The target is a DUF6972 domain-containing protein from Cyanophyceae.

Target sequence: MQRLLQREGFVHVFNDEATMLRVAQAIIENGEFTGIIRNNERYGLYFASAIGYRIDINGSQIPLHYGEIKVTGDKYHVIPRTRPSQ

Starting binder sequence: MSFEERVKEYKEKGDKLLEEAAKLNPEIAAKLKAVGDRIIKNAEKNEPALQKFRHFVVLMGVLVKILQ

Predicted complex (target, then binder):
């Protein structure tokens, strides 16, 4: 999280842990496989309500409506985004 | 590995993950079973259907890790 802010000038955070769990479950039940980038298999789903926010170094916030799970081997990440990662 | 062997392998892995999910959260496990039962019916038909089932099994593995 701190590392991403240093490189990109912003971070993406879920509203809370409960939201992250519900997003992950929704992706598993209804999500779409969107492809493989750098060995990460990607899965995602759009949500009607904001599931998190992009927060920049100035504290400005943009609502995020796309949930994504990235999987490489036994590792995973659950990430809120504006759209599927490229 | 043959198509039939891959179907068997994914089904066995999925069954084990459902057992683990049921120990951790029976309500979530029941929902996953319902989804998996619907997907598995098509998994033996062709490669795209098998890949959809594989993706579901991968995601079940992620959810089990999250619940632990």
């Amino acid at each position: 999280m701190q590392r991403l802010l240093q490189r990109e000038g912003f971070v993406h955070v879920f509203n809370d842990e409960a939201t992250m769990l519900r997003v992950a479950q929704a992706i598993i039940e209804n999500g779409e496989f969107t492809g493989i980038i750098r060995n990460n298999e990607r899965y995602g789903l759009y949500f009607a309500s904001a599931i998190g926010y992009r927060i920049d170094i100035n504290g400005s916030q943009i609502p995020l409506h796309y949930g994504e799970i990235k999987v490489t081997g036994d590792k995973y990440h659950v990430i809120p985004r504006t759209r599927p990662s490229q | 590995m043959s198509f039939e062997e891959r179907v068997k392998e994914y089904k066995e892995k999925g069954d084990k993950l459902l057992e683990e999910a049921a120990k951790l959260n029976p309500e979530i496990a029941a929902k996953l079973k319902a989804v998996g039962d619907r997907i598995i019916k098509n998994a033996e038909k062709n490669e795209p259907a098998l890949q959809k089932f594989r993706h579901f099994v991968v995601l079940m593995g992620v959810l089990v890790k999250i619940l632990q």

Every structure and every effect on binding described here is a computed prediction, not a measurement.

Q: What happens when A34E and I39K go into the second helix of the starting binder?

A: The design is expected to be a stronger binder, and it becomes the parent sequence. Neither position keeps a steady contact with the target before or after, although binder Ile66 now lies against target Met20. Trading two nonpolar side chains for charged ones may suit an exposed helix surface, but the contacts do little to explain the gain.

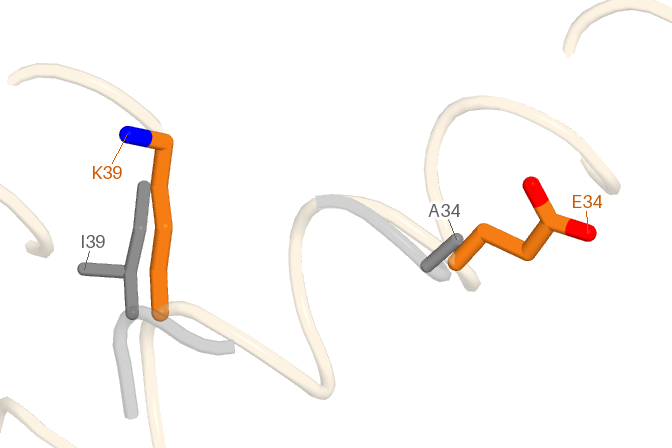
A34E and I39K, with no target residue near enough to draw; in the close-ups, old side chains are gray, new ones orange and target residues blue. Each close-up shows one of several predicted models, with close polar atoms joined by dashes; some don't hold up in repeat predictions, and the text doesn't count them.

Q: How does the binder fare with L63F and I66V in its third helix?

A: It is expected to bind far more weakly, so the parent sequence stands. Binder Leu63 rests on target Gln25 and Ile28, whereas the phenylalanine keeps only Ile28. At position 66, the shorter valine holds on to target Tyr76 but exchanges Met20 for Leu21. Binder His55 also loses its hydrogen bond to target Tyr43. A rigid ring and a shortened side chain could each spoil the fit.

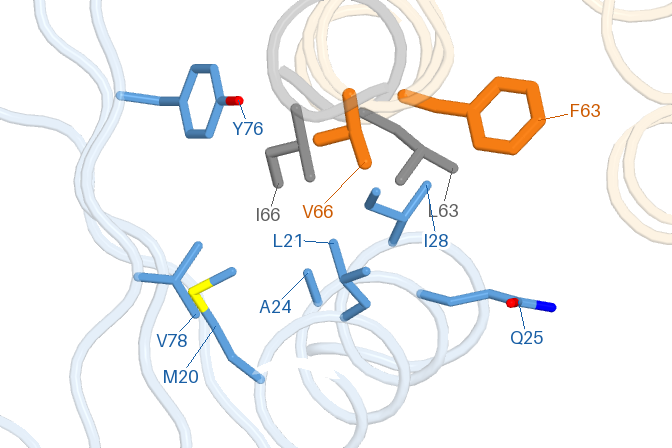
L63F and I66V beside target Met20, Leu21, Ala24, Gln25, Ile28, Tyr76 and Val78.

Q: What comes of I28Y in the second helix, together with V58M in the third?

A: A weaker binder is expected, and neither replacement is kept. Binder Ile28 simply leans on target Gln25, while the tyrosine adds hydrogen bonds to the Gln25 backbone and to Glu29. Binder Lys31 gains a salt bridge with that glutamate too. However, Met58 only grazes target Val71 and its surroundings, where Val58 sits firmly, and binder Leu63 loses target Gln25. The new polar contacts apparently do not pay for the looser packing.

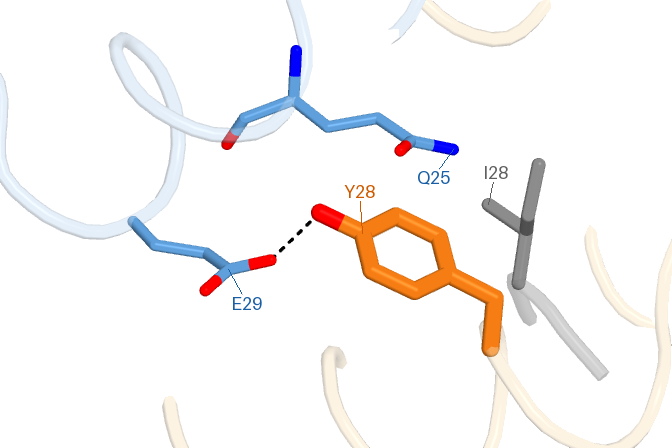
I28Y with target Gln25 and Glu29.

Q: What does V62L, one extra carbon in the third helix, do on its own?

A: This design is expected to be a much weaker binder and is set aside. Binder Val62 nestles against Ile69 and Tyr76 on the target's strands, but with leucine there, the complex can no longer be modelled with confidence. Both side chains are hydrophobic, so the likely issue is shape: leucine reaches farther and branches one carbon later.

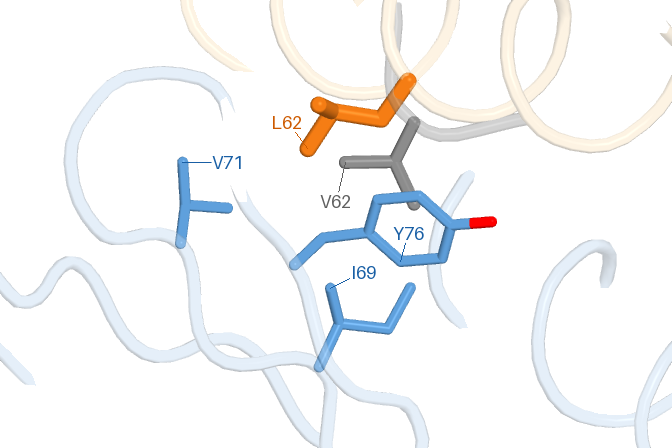
V62L with target Ile69, Val71 and Tyr76.

Q: And if the binder takes E44K in its second helix and I66M in its third?

A: The pair is expected to make a stronger binder, giving a new parent sequence. Binder Ile66 touches target Met20 and Tyr76, and the longer, flexible methionine keeps both while reaching Leu21, Ala24 and Val78. The gain comes even though binder His55 loses its hydrogen bond to target Tyr43. Position 44 has no lasting target contact with either charge. Better filling of a hydrophobic patch is a plausible cause, though the methionine is not tested alone.

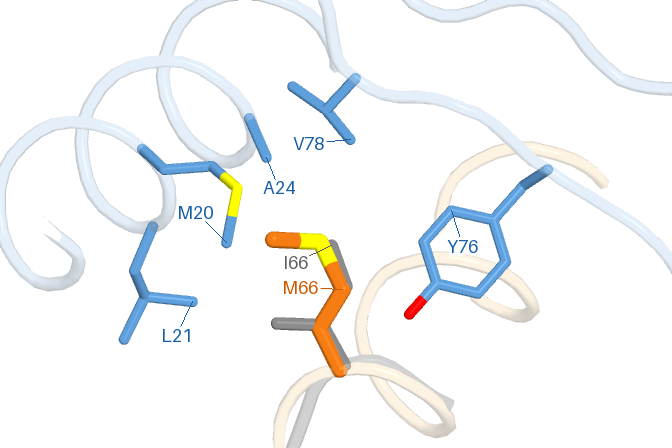
I66M among target Met20, Leu21, Ala24, Tyr76 and Val78.

Q: Where do H55Q and V62T, both in the third helix, take the design?

A: They lead to what is expected to be a far weaker binder, and both are dropped. In the parent sequence, His55 lies against target Phe33 and Tyr43, and Val62 against target Ile69 and Tyr76. The variant has no reliable predicted placement. Glutamine removes a ring from an aromatic neighborhood, while threonine keeps valine's shape but brings a hydroxyl to a nonpolar surface. Either could be responsible.

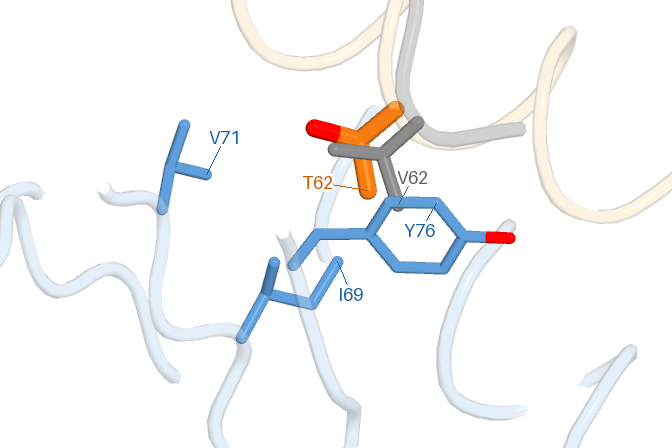
V62T next to target Ile69, Val71 and Tyr76.

Q: What is the effect of I28H alone, in the binder's second helix?

A: Binding is expected to be much weaker, and the isoleucine stays. The histidine still touches target Gln25 and even hydrogen-bonds to it. Elsewhere, binder Lys31 and Lys65 settle against target Glu29 and Asp74, respectively, but binder Met66 loses target Met20 and binder Leu67 loses target Leu21. This suggests a small shift of the binder that gives up hydrophobic contact near the end of its third helix.

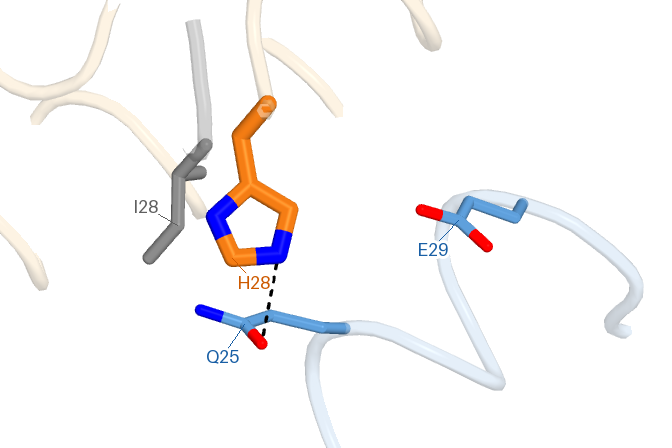
I28H beside target Gln25 and Glu29.

Q: How about I28L at the same position?

A: The leucine design is expected to be a weaker binder than the parent sequence, which is retained. Either side chain rests on target Gln25, so the contacts do not explain the difference. With tyrosine, histidine and leucine all appearing in poorer designs, isoleucine's particular branched shape may matter at binder position 28.

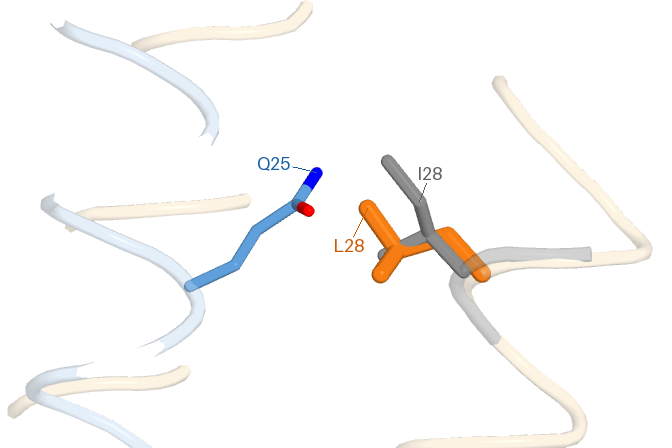
I28L with target Gln25.

Q: What follows from R54Y in the third helix?

A: A far weaker binder is expected, so the replacement is not carried forward. Binder Arg54 forms a salt bridge with target Glu41, which the uncharged tyrosine merely brushes. Binder His55 regains its hydrogen bond to target Tyr43, and binder Lys31 meets target Glu29 as binder Val35 leaves it. A bulky neutral ring is probably a poor substitute for a flexible, positive side chain beside an acid.

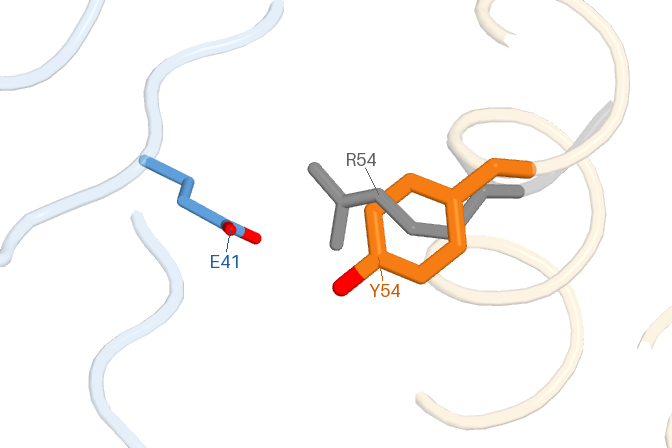
R54Y next to target Glu41.

Q: What if the third helix carries both L59W and M66V?

A: The result is expected to be a much weaker binder, and the parent sequence is unchanged. Binder Leu59 sits among target Ile27, Ile28, Tyr43 and Ile69, where helix meets strands, and binder Met66 covers the patch around target Ala24 and Tyr76. With both replaced, the prediction settles on no trustworthy arrangement. Tryptophan may overfill the first site and valine underfill the second, but their effects cannot be separated.

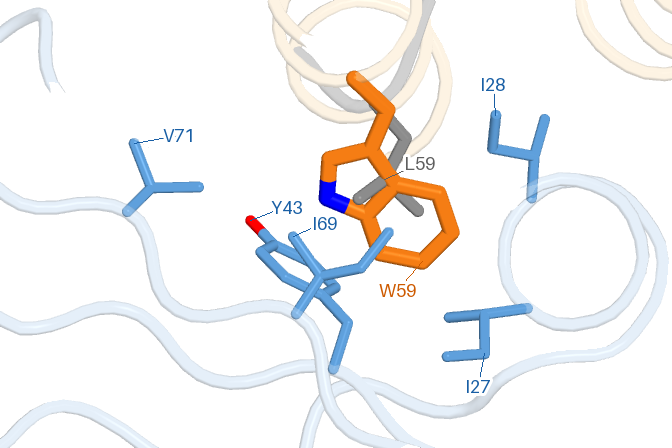
L59W among target Ile27, Ile28, Tyr43, Ile69 and Val71.

Q: How does the design respond to L32I in the second helix and K65N in the third?

A: It is expected to be a far weaker binder, and both replacements are discarded. Binder Leu32 only skims target Ile28, and isoleucine does little more, skimming Glu29 as well. Binder Lys65 lies along target Tyr76 and hydrogen-bonds to the backbone of Asp74, in a target loop. Asparagine keeps the tyrosine contact but loses that bond, presumably for lack of reach. That is the clearest change, though it need not be the whole cause.

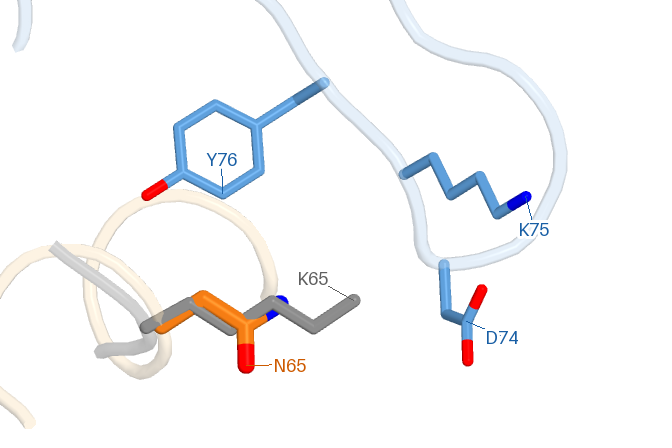
K65N with target Asp74, Lys75 and Tyr76.

Q: What do the aromatic replacements K39Y and M66W bring to the second and third helices?

A: They are expected to weaken binding greatly, so neither is adopted. Binder Lys39 has no persistent target contact to lose at this stage, while binder Met66 fits among target Met20, Leu21, Ala24, Tyr76 and Val78. How the variant would sit on the target is too uncertain to assign contacts. A rigid indole may not fit where methionine can bend, although the tyrosine could also contribute.

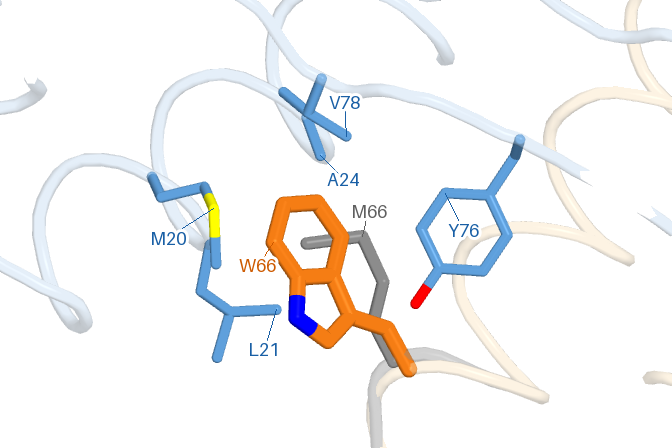
M66W laid onto the earlier design's pose, with target Met20, Leu21, Ala24, Tyr76 and Val78.

Q: What does L32F do by itself in the second helix?

A: It gives a design expected to be a stronger binder, which takes over as the parent sequence. Where binder Leu32 hardly reaches target Ile28, the phenylalanine lies across Gln25, Ile28 and Glu29. Binder Lys31 and Arg38 now form salt bridges with target Glu29, and binder Lys39 hydrogen-bonds to its backbone. In exchange, binder Ile28 loses target Gln25, binder Met66 loses target Met20, and binder Lys65 loses its bond to the target Asp74 backbone. The ring seems to fill spare room and seat the second helix against the target.

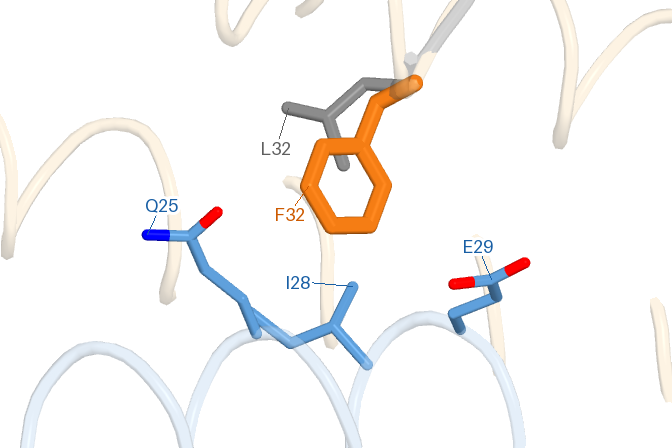
L32F with target Gln25, Ile28 and Glu29.

Q: What about A49K, early in the third helix?

A: The design is expected to bind about as well as the parent sequence, which stays in place. Neither alanine nor lysine makes a steady contact with the target, so the added charge presumably has nothing there to pair with or disturb.

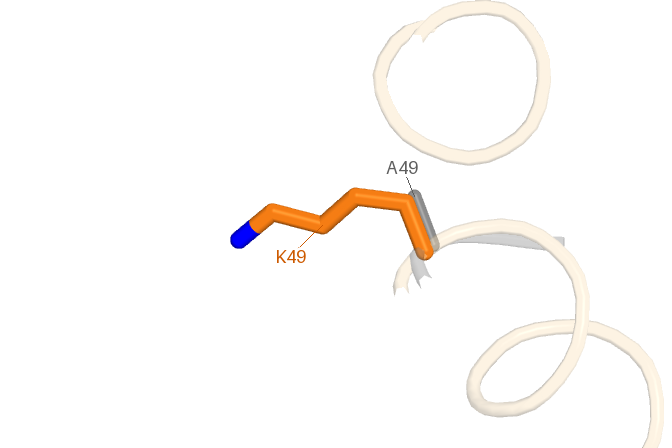
A49K, with no target residue close enough to be drawn.

Q: How do two methionines, V58M and L63M, work out in the third helix?

A: Together they are expected to make a much weaker binder, and they are not kept. Position 58 retains target Val71 but swaps Tyr43 for Glu41, while position 63 extends from target Ile28 to Ala24 and Gln25. Some earlier contacts return, including the hydrogen bonds from binder His55 and Lys65. Yet binder Lys31, Arg38 and Lys39 all lose their polar links to target Glu29. The longer side chains may tilt the binder away from that glutamate.

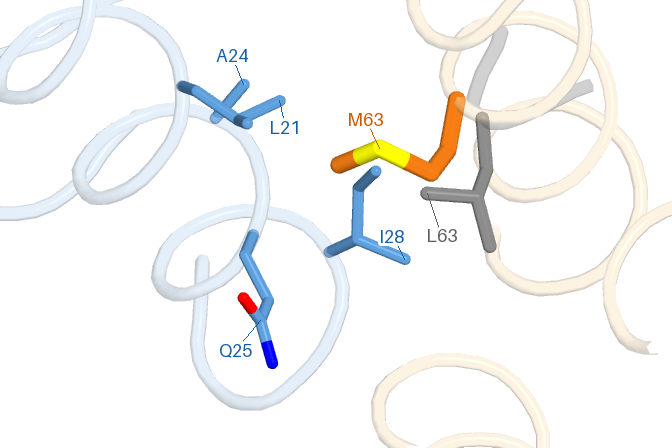
L63M beside target Leu21, Ala24, Gln25 and Ile28.

Q: What happens with R54K in the third helix?

A: Expected binding is essentially unchanged, and the parent sequence keeps its arginine. By now binder Arg54 only just reaches target Glu41, and lysine makes no stable contact. The salt bridge therefore looks dispensable in this design. Lysine preserves the charge and flexibility that tyrosine removes, which may explain the contrast, though the two are tested in different parent sequences.

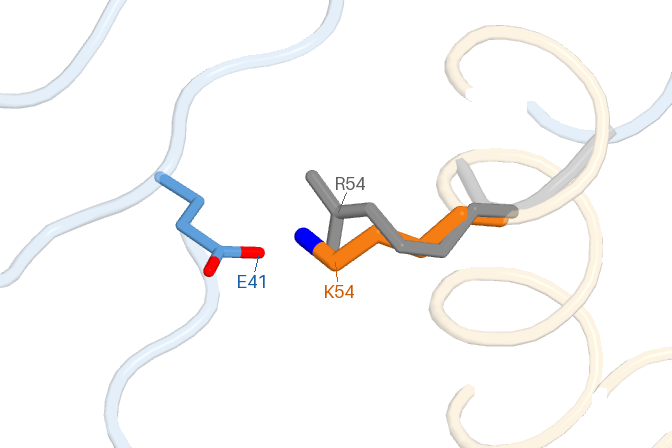
R54K near target Glu41.

Q: What is the outcome of placing two arginines, L63R and K65R, in the third helix?

A: This variant is expected to be a far weaker binder and goes no further. Binder Arg65 touches target Asp74 and Tyr76 just as lysine does. Binder Arg63 keeps the leucine's contact with target Ile28 and adds a hydrogen bond to Gln25. However, binder Phe32 comes away from those same target residues, and binder Lys31 loses its salt bridge with target Glu29. A long, charged side chain at position 63 may be crowding out the phenylalanine.

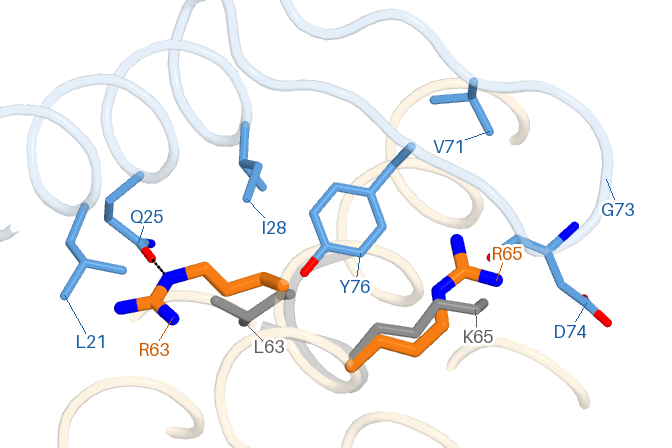
L63R and K65R with target Leu21, Gln25, Ile28, Val71, Gly73, Asp74 and Tyr76.

Q: What do M60W and V62D do in the same helix?

A: Much weaker binding is expected, and the parent sequence stands. Binder Met60 makes only glancing contact with target Ile28, whereas binder Val62 sits snugly on target Ile69 and Tyr76. No dependable model of the complex emerges for the variant. Burying an aspartate's charge against a hydrophobic surface is likely to be costly, though the tryptophan's bulk may share the blame.

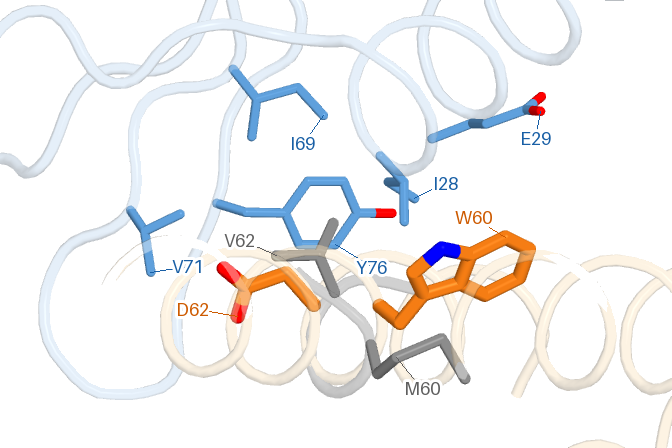
M60W and V62D laid onto the earlier design's pose, with target Ile28, Glu29, Ile69, Val71 and Tyr76.

The best design overall carries L32F, A34E, I39K, E44K and I66M. It is expected to be a far stronger binder than the starting sequence, and its interface is predicted with confidence.

Final binder sequence: MSFEERVKEYKEKGDKLLEEAAKLNPEIAAKFKEVGDRKIKNAKKNEPALQKFRHFVVLMGVLVKMLQ

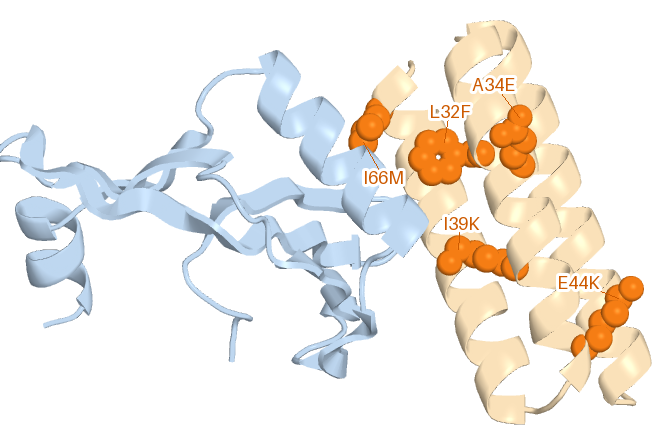
The whole final complex, with the target pale blue, the binder pale orange and side chains that differ from the start shown as orange spheres.

The predictions favor a closely fitted, largely hydrophobic third helix lying across the target's helix and strands. On the binder, that means His55 against target Phe33 and Tyr43, Val58 against target Tyr43 and Val71, and Leu59 among target Ile28, Tyr43 and Ile69. Binder Phe56 and Leu63 also cover target Ile28. Position 62 appears to need a small, branched, nonpolar side chain, since even leucine in place of valine is predicted to weaken binding sharply. Toward the end of the helix, the favored design has a flexible Met66 on target Ala24 and Tyr76, and a long Lys65 along target Asp74 and Tyr76.

On the second helix, the predictions favor isoleucine at position 28 and phenylalanine at position 32, with Val35 and the positive Lys31, Arg38 and Lys39 gathered around target Glu29. Binder position 49 tolerates lysine, and position 54 accepts arginine or lysine but not tyrosine.

The changes to avoid are added bulk where the fit is already snug, polar or charged groups in the hydrophobic center, and new hydrogen bonds bought at the cost of existing packing. Many of these warnings come from paired replacements, so they are less certain for any single position than the results at binder positions 28, 32, 54 and 62.